Student: The target is the DNA/RNA-binding protein Alba from Thermoplasma volcanium: MAEENIIFVGKKPTMNYVLAVVTQFNNNANKIIIKARGKTISKAVDVAEITRHKFIPDAKYEEIRLDTETLQGERGSSNVSSIEITLSR

The starting binder is this antibody Fv: VH: QITLKESGPTLVKPTQTLTLTCTVSGFSLTKYAVHWIRQPPGKALEWLGVILPRGITYYNAAFMSRLTITKDNSKNQVVLTMNNMDPVDTATYYCARMGLDVIALDYWGQGTLVTVSS VL: DIQMTQSPSSLSASVGDRVTITCKASQDVYRFLAWYQQKPGKAPKLLIYDASKRYTGVPDRFSGSGYGTDFTFTISSLQPEDIATYFCQQMYSRTATFGQGTKLEIK

Backbone model:
Amino acid sequence: MAEENIIFVGKKPTMNYVLAVVTQFNNNANKIIIKARGKTISKAVDVAEITRHKFIPDAKYEEIRLDTETLQGERGSSNVSSIEITLSR
Amino acid sequence: QITLKESGPTLVKPTQTLTLTCTVSGFSLTKYAVHWIRQPPGKALEWLGVILPRGITYYNAAFMSRLTITKDNSKNQVVLTMNNMDPVDTATYYCARMGLDVIALDYWGQGTLVTVSS
Amino acid sequence: DIQMTQSPSSLSASVGDRVTITCKASQDVYRFLAWYQQKPGKAPKLLIYDASKRYTGVPDRFSGSGYGTDFTFTISSLQPEDIATYFCQQMYSRTATFGQGTKLEIK
């Protein structure tokens, strides 16, 4: 239930994520969470906006959460911004 | 080698049903949406509808009562069906692909002129 | 539906001229605006997407600008092969409406 409603936005083209979200809504999901970190945050906003305005016009922003996450890498830790965008019908 | 090609009748009588087939090559219908657009002679382009990779369709409200778009992914074919044709429906009909990062119609078929008359 | 109004409906210009065409949306379409070139008897060709991005292979004399409701398409130095009708299209809403077109002729 919860995992089925989450889309993680990465390096794929924007429409790949939009179509995944649209598919979830057409499979009777009432709520979809779009997650992204760092540079993909703007793409996540695009995914949400294109979904709402072009494909699922009755979808609404239920919640937007902004946070900072610490990532561990080869060169030590770094902080990155994160977003969770919840769309509901 | 991305191509789209429209095929079907060029002459249709009023009240008849038009069926056009868009045959695509060089990309997968499981990955790209395909749109249908028409252009009456000397006039503006009119957007008709779209079929998404998973088969979901959206139609221009002005045509949705008589328009159906279907596809067969394995045959690389998208099919437009329009009922109750009228002389005002005389137009060149195009199929076109929407890009994945290019949010626009990046490849078009050559178009096929459909004339509706007695 | 979102109405797209182009200006002018037609224009004549000389080779080397700077040509400007505008497109006005009846409501906010943000950056989701494309420009196409259509030569007589041919299908449209994509020139500009996202209001200002040139599609692959499009000469740099073609450019676009704008955001929201007011958009401009420019040919910086008109060439003979640029004779065509130019269309805008909003890609924001479900029904992706086109402008009525601008017919460009060479004097």

Where do they meet?

Tutor: On a mostly helical surface. The heavy chain covers target Pro13, Met15, Leu19 and Phe55, while the light chain lies along Asp46, Ile50, His53 and Lys54. Binder residues carry H: or L: and are numbered sequentially along each chain; target residues have no prefix. The structures and the effect of each substitution are inferred from predictions, not measured.

Student: What happens with H:Y58M and H:M98Y together?

Tutor: The design is predicted to bind far more weakly than the start. In CDR-H2, H:Tyr58 rests against Phe55 and hydrogen-bonds to its backbone, while H:Met98 in CDR-H3 touches Met15. The variant has no reliable pose, and neither substitution can be blamed alone. The start remains the parent, the best design so far, on which the next is built.

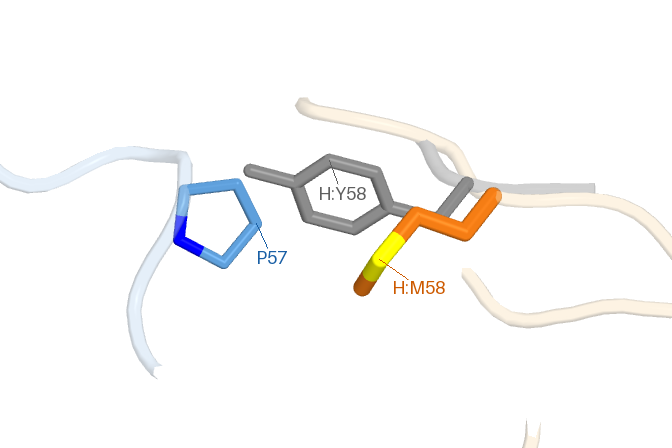
H:Y58M near target Pro57, with the old binder overlaid on the new pose; the old side chain is gray, the new orange and target residues blue. The close-ups each come from a single predicted structure, whose polar contacts are dashed; a bond that most other predictions lack is treated as absent in the text.

Student: What about H:D101E?

Tutor: It is predicted to be severely damaging. H:Asp101 in CDR-H3 lies against Pro13 and hydrogen-bonds to the Thr14 backbone. Glutamate keeps the charge but adds a carbon, which may spoil that fit, though its placement is too uncertain to tell.

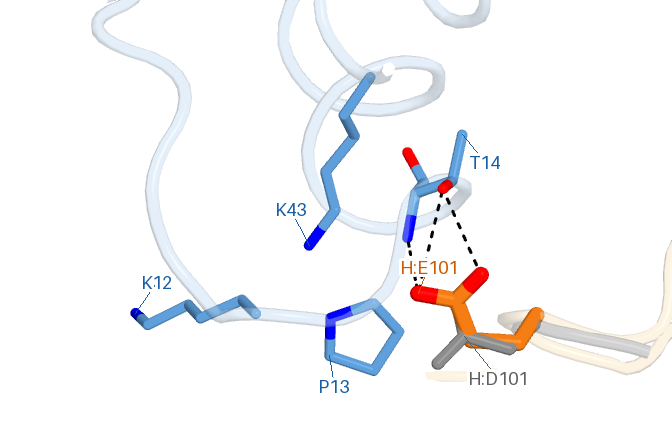
H:D101E with target Lys12, Pro13, Thr14 and Lys43.

Student: And H:K31L with H:Y58F?

Tutor: That pair is predicted to diminish binding greatly. H:Lys31 in CDR-H1 only grazes Leu19. Phenylalanine keeps the ring of H:Tyr58 but lacks the hydroxyl for bonding to the Phe55 backbone. With two substitutions and no dependable pose, that loss is only a possible cause.

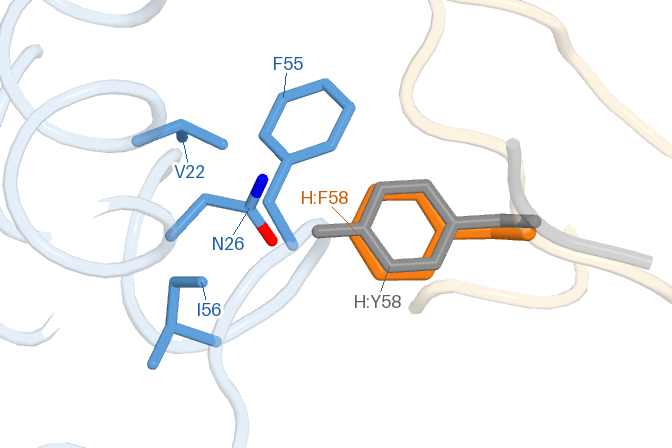
H:Y58F with target Val22, Asn26, Phe55 and Ile56.

Student: How do H:A33M and L:Y92F fare?

Tutor: This design is predicted to bind more tightly and becomes the parent. H:Ala33 in CDR-H1 has no lasting contact, whereas the long, flexible methionine reaches Met15, Leu19 and Phe55. In CDR-L3, L:Phe92 stays against His53 but gives up tyrosine's hydrogen bond to it. H:Met98 also gains contact with Lys54. Filling the hydrophobic patch is a plausible explanation, although neither substitution is tested alone.

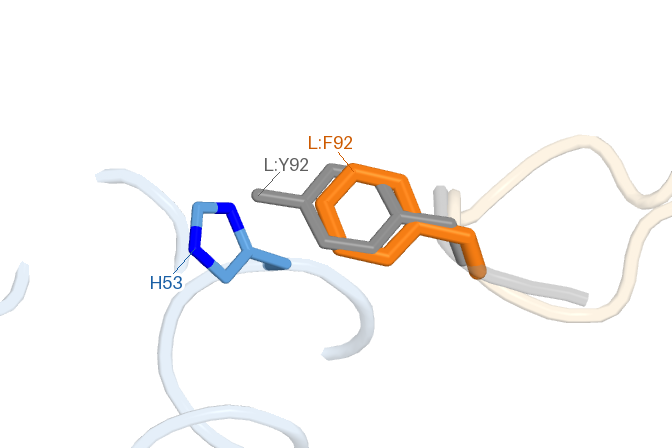
L:Y92F beside target His53.

Student: What do H:M98F and H:L100W do?

Tutor: They are predicted to be strongly deleterious. In the parent's CDR-H3, H:Met98 touches Lys54, and H:Leu100 nestles against Pro13 and Met15, with a main-chain hydrogen bond to the latter. Two aromatic rings may crowd this loop, but there is no trustworthy pose to confirm it.

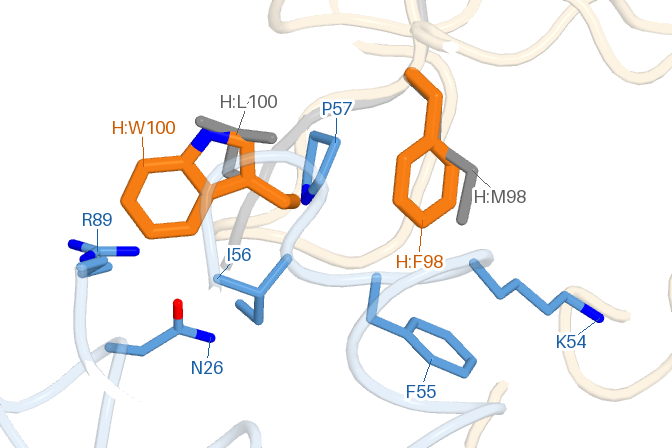
H:L100W and H:M98F, with the old binder overlaid on the new pose, and target Asn26, Lys54, Phe55, Ile56, Pro57 and Arg89.

Student: And L:R94Y?

Tutor: The variant is predicted to bind more weakly. L:Arg94 in CDR-L3 donates a hydrogen bond to the Phe55 backbone; tyrosine leans on Lys54 instead. H:Asp101 also loses its bond to Thr14, although H:Ile103 now touches that residue. The added packing apparently cannot replace the polar contacts.

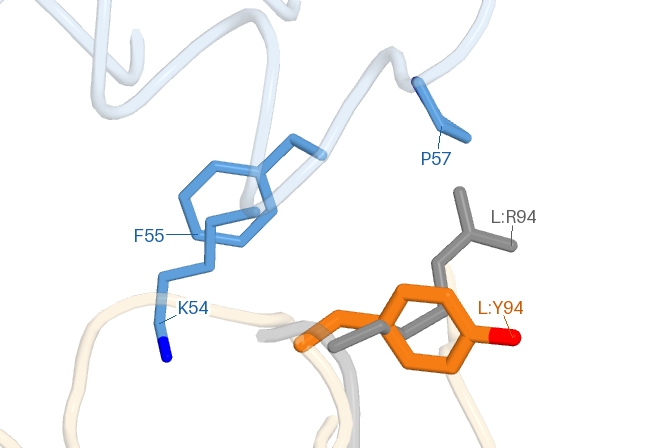
L:R94Y with target Lys54, Phe55 and Pro57.

Student: What comes of L:F32Y?

Tutor: It is predicted to boost binding and is carried forward. Both rings sit against Ile50 from CDR-L1. Tyrosine adds a hydroxyl while preserving that hydrophobic contact, but no new bond appears, so the contacts leave the gain unexplained.

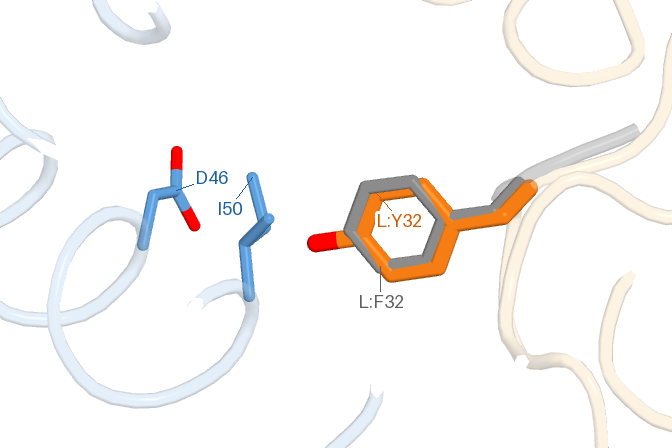
L:F32Y with target Asp46 and Ile50.

Student: How about H:Y58D?

Tutor: This is predicted to be deleterious. Aspartate, short and charged, keeps neither the packing nor the hydrogen bond with Phe55. H:Met98, H:Ile103 and L:Arg94 lose contacts too, despite new light-chain contacts with His53. A carboxylate seems a poor partner for the target's aromatic ring.

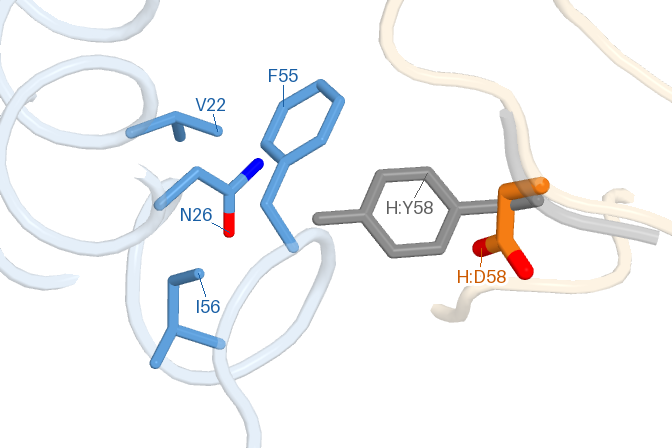
H:Y58D with target Val22, Asn26, Phe55 and Ile56.

Student: What does H:G99W do?

Tutor: It is predicted to diminish binding sharply. H:Gly99 in CDR-H3 just brushes Met15, and the tryptophan variant cannot be placed with confidence. The loop may need glycine's small size or its backbone freedom.

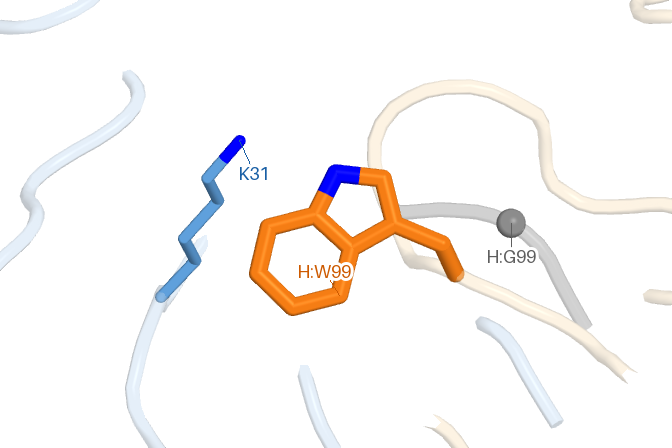
H:G99W near target Lys31, with the old binder overlaid on the new pose.

Student: And H:D101H together with L:A96D?

Tutor: The combination is predicted to be neutral, so the parent stays. H:His101 keeps the Pro13 contact without the Thr14 bond. In CDR-L3, L:Ala96 hardly reaches Lys54, but aspartate forms a salt bridge with it. Meanwhile H:Tyr58 switches its hydrogen bond from Phe55 to Asn26, and H:Arg54 and H:Met98 lose packing. Gains and losses may cancel.

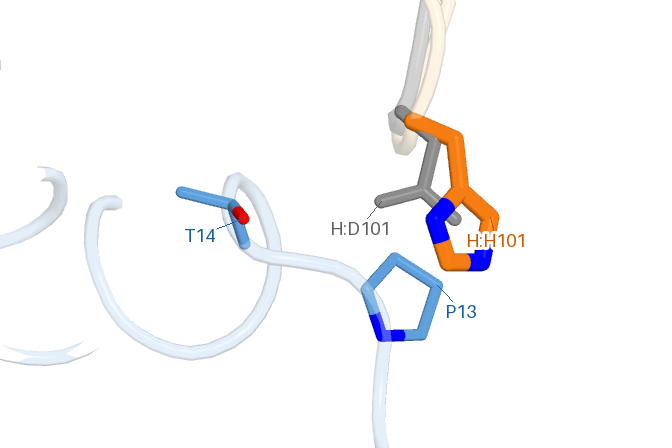
H:D101H with target Pro13 and Thr14.

Student: What happens with H:Y58H?

Tutor: The design is predicted to bind more weakly. Histidine's smaller, more polar ring only skims Phe55 and makes no bond to its backbone. H:Met33 also slips off Met15, while L:Arg94 picks up Pro57. Being aromatic does not seem sufficient here without tyrosine's reach.

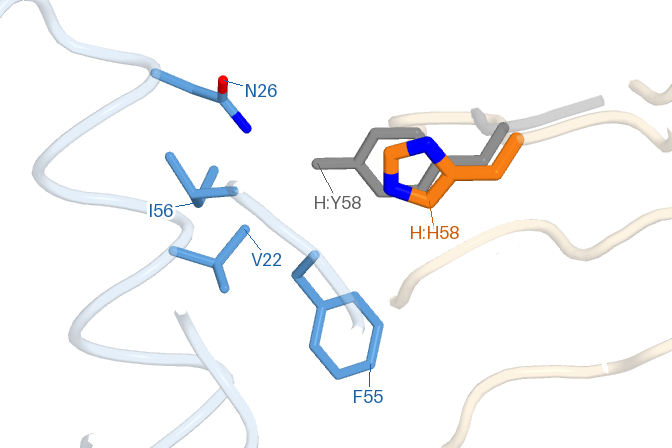
H:Y58H with target Val22, Asn26, Phe55 and Ile56.

Student: And with L:R94S?

Tutor: That substitution is predicted to be damaging. Arginine's bond to the Phe55 backbone goes, as does the bond from H:Asp101 to Thr14. L:Ser94 and L:Phe92 gain main-chain bonds to Lys54 instead. Tyrosine here loses the same two bonds, which suggests that the long arginine helps position the wider interface.

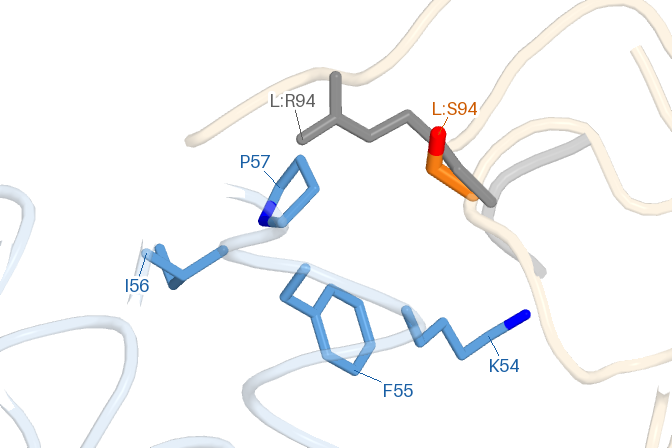
L:R94S with target Lys54, Phe55, Ile56 and Pro57.

Student: How do H:P53F and H:Y58V fare?

Tutor: Together they are predicted to be highly deleterious. In CDR-H2, phenylalanine touches Leu19 as proline does, and valine still meets Phe55 but cannot supply tyrosine's hydrogen bond. Farther off, H:Leu100 loses both its packing and its backbone bond with Met15. New contacts from H:Met98, L:Tyr32 and L:Phe92 suggest a shifted fit, which either substitution could cause.

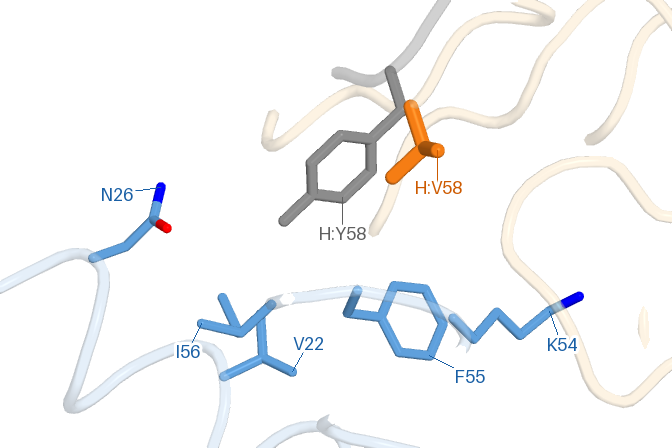
H:Y58V with target Val22, Asn26, Lys54, Phe55 and Ile56.

Student: What about L:M91D?

Tutor: It is predicted to be slightly beneficial, and this design becomes the parent. L:Met91 in CDR-L3 bonds to Lys54 through its backbone, whereas aspartate pairs with the lysine's positive charge in a salt bridge. H:Ile103 gains contact with Thr14. However, Lys54 loses its contacts with H:Met98 and L:Ser93, which may be why the gain is small.

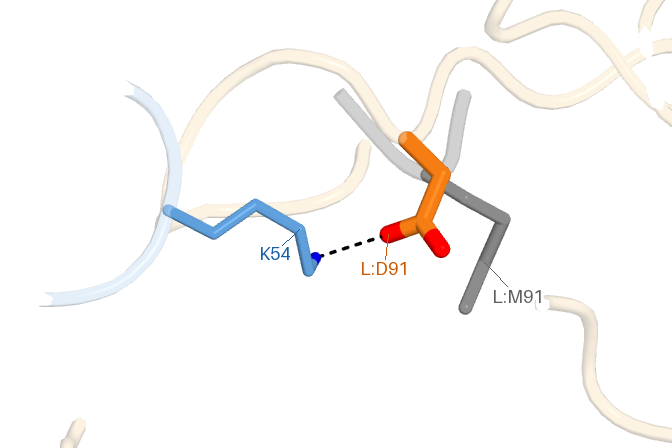
L:M91D beside target Lys54.

Student: What comes of L:R31E with L:R94L?

Tutor: This design is predicted to bind much more weakly. L:Arg31 in CDR-L1 forms a salt bridge with Asp46, so glutamate would bring like charges together. Leucine cannot make the side-chain hydrogen bond that L:Arg94 offers the Phe55 backbone. Either could matter, but no credible pose emerges.

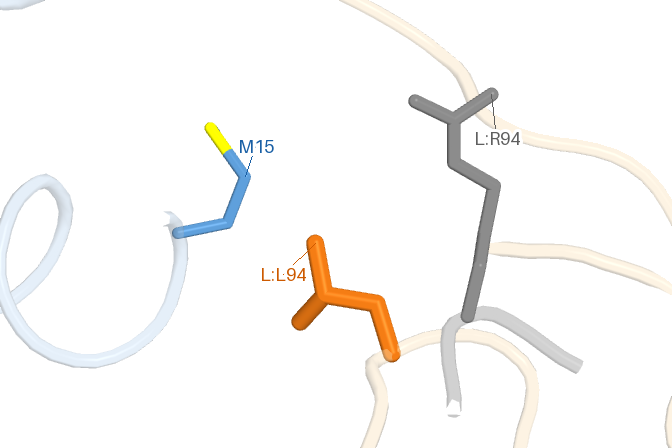
L:R94L near target Met15, with the old binder overlaid on the new pose.

Student: And L:F92L?

Tutor: It is predicted to be tolerated, with no gain, and is not kept. Leucine lies against His53 as phenylalanine does, and the backbones of L:Asp91 and L:Ser93 gain bonds to Lys54. A nonpolar side chain appears to suffice here without a ring.

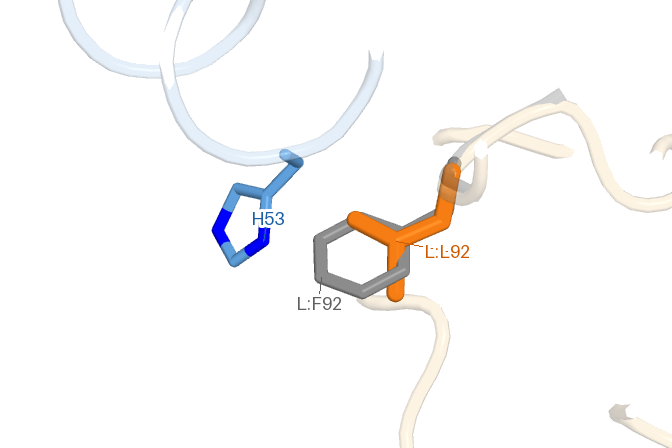
L:F92L beside target His53.

Student: What does H:R54L do?

Tutor: The effect is predicted to be neutral, leaving the parent in place. H:Arg54 in CDR-H2 scarcely meets Thr23 in this parent. Leucine settles against it, but H:Tyr58 loses its bond to the Phe55 backbone, perhaps an even trade.

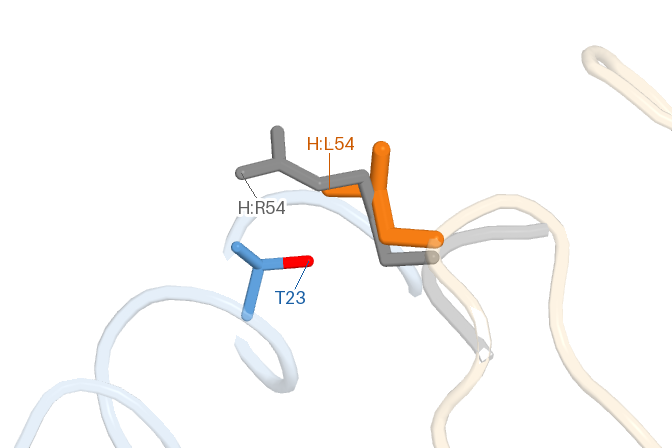
H:R54L beside target Thr23.

Student: How about H:M33I with H:D101L?

Tutor: The pair is predicted to diminish binding greatly. The shorter, branched isoleucine retains Leu19 and Phe55 but misses Met15. H:Leu101 loses the Thr14 bond and only grazes Pro13. New contacts from H:Met98 and L:Arg94 around His53 and Lys54 apparently do not compensate. Both substitutions remove contacts, so their shares cannot be separated.

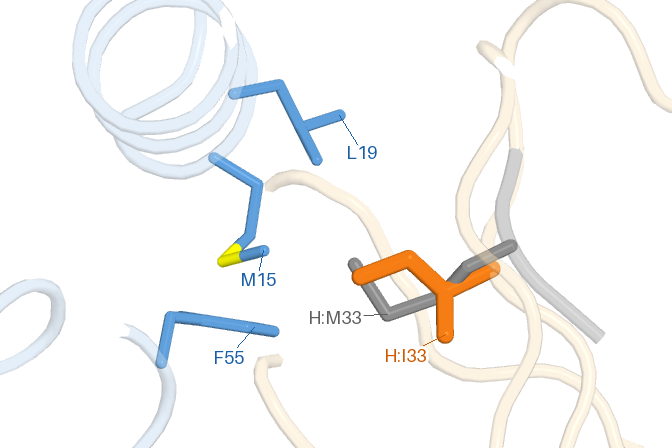
H:M33I with target Met15, Leu19 and Phe55.

Student: And H:K31S with H:R54Q?

Tutor: This design is predicted to bind about as tightly as the parent, which is retained. Serine, like lysine, is at the fringe of Leu19. H:Gln54 engages more than arginine does, resting on Thr23 and hydrogen-bonding to it and to the Leu19 backbone, while L:Tyr32 gains contact with His53. The extra bonds may add little because they replace bonds to water.

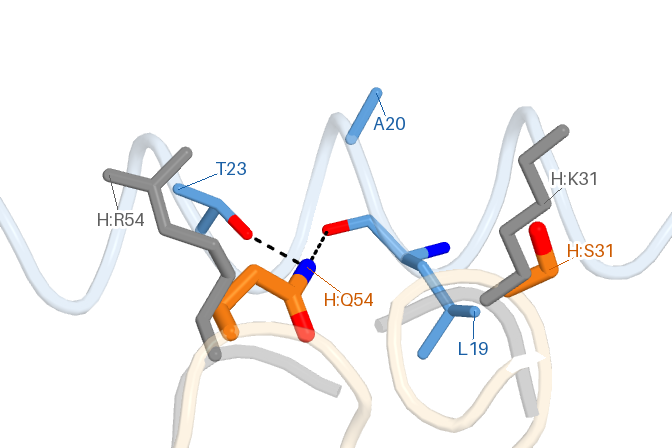
H:R54Q and H:K31S with target Leu19, Ala20 and Thr23.

Student: Which design ranks highest overall?

Tutor: The one carrying H:A33M, L:F32Y, L:M91D and L:Y92F. It is predicted to bind far more tightly than the start, with moderate confidence in the modelled interface. Its sequence is: VH: QITLKESGPTLVKPTQTLTLTCTVSGFSLTKYMVHWIRQPPGKALEWLGVILPRGITYYNAAFMSRLTITKDNSKNQVVLTMNNMDPVDTATYYCARMGLDVIALDYWGQGTLVTVSS VL: DIQMTQSPSSLSASVGDRVTITCKASQDVYRYLAWYQQKPGKAPKLLIYDASKRYTGVPDRFSGSGYGTDFTFTISSLQPEDIATYFCQQDFSRTATFGQGTKLEIK

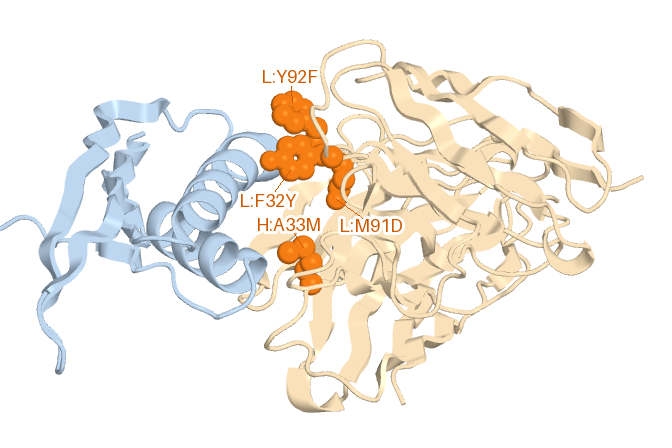
The final complex, with the target pale blue, the binder pale orange and side chains that differ from the start as orange spheres.

Student: So what does this target want from a binder?

Tutor: The predictions favor hydrophobic cover over Met15, Leu19 and Phe55. The long H:Met33 spans all three, supported by H:Leu52, H:Pro53, H:Leu100 and H:Ile103. Around that patch, they favor side chains that reach the target's backbone: H:Tyr58 and L:Arg94 at Phe55, and H:Asp101 at Thr14. On the light chain they favor tyrosine at L:32 against Ile50 and complementary charges, with L:Arg31 facing Asp46 and, for a slight gain, L:Asp91 facing Lys54. There is more freedom at L:92, where leucine or phenylalanine serves, and at the peripheral H:54.

The predictions argue against replacing H:Tyr58 or L:Arg94, lengthening H:Asp101 to glutamate, or putting bulky aromatics at H:98 to H:100. Reversing the charge of L:Arg31 also looks risky, although the evidence there, as at H:98 and H:100, comes only from paired substitutions.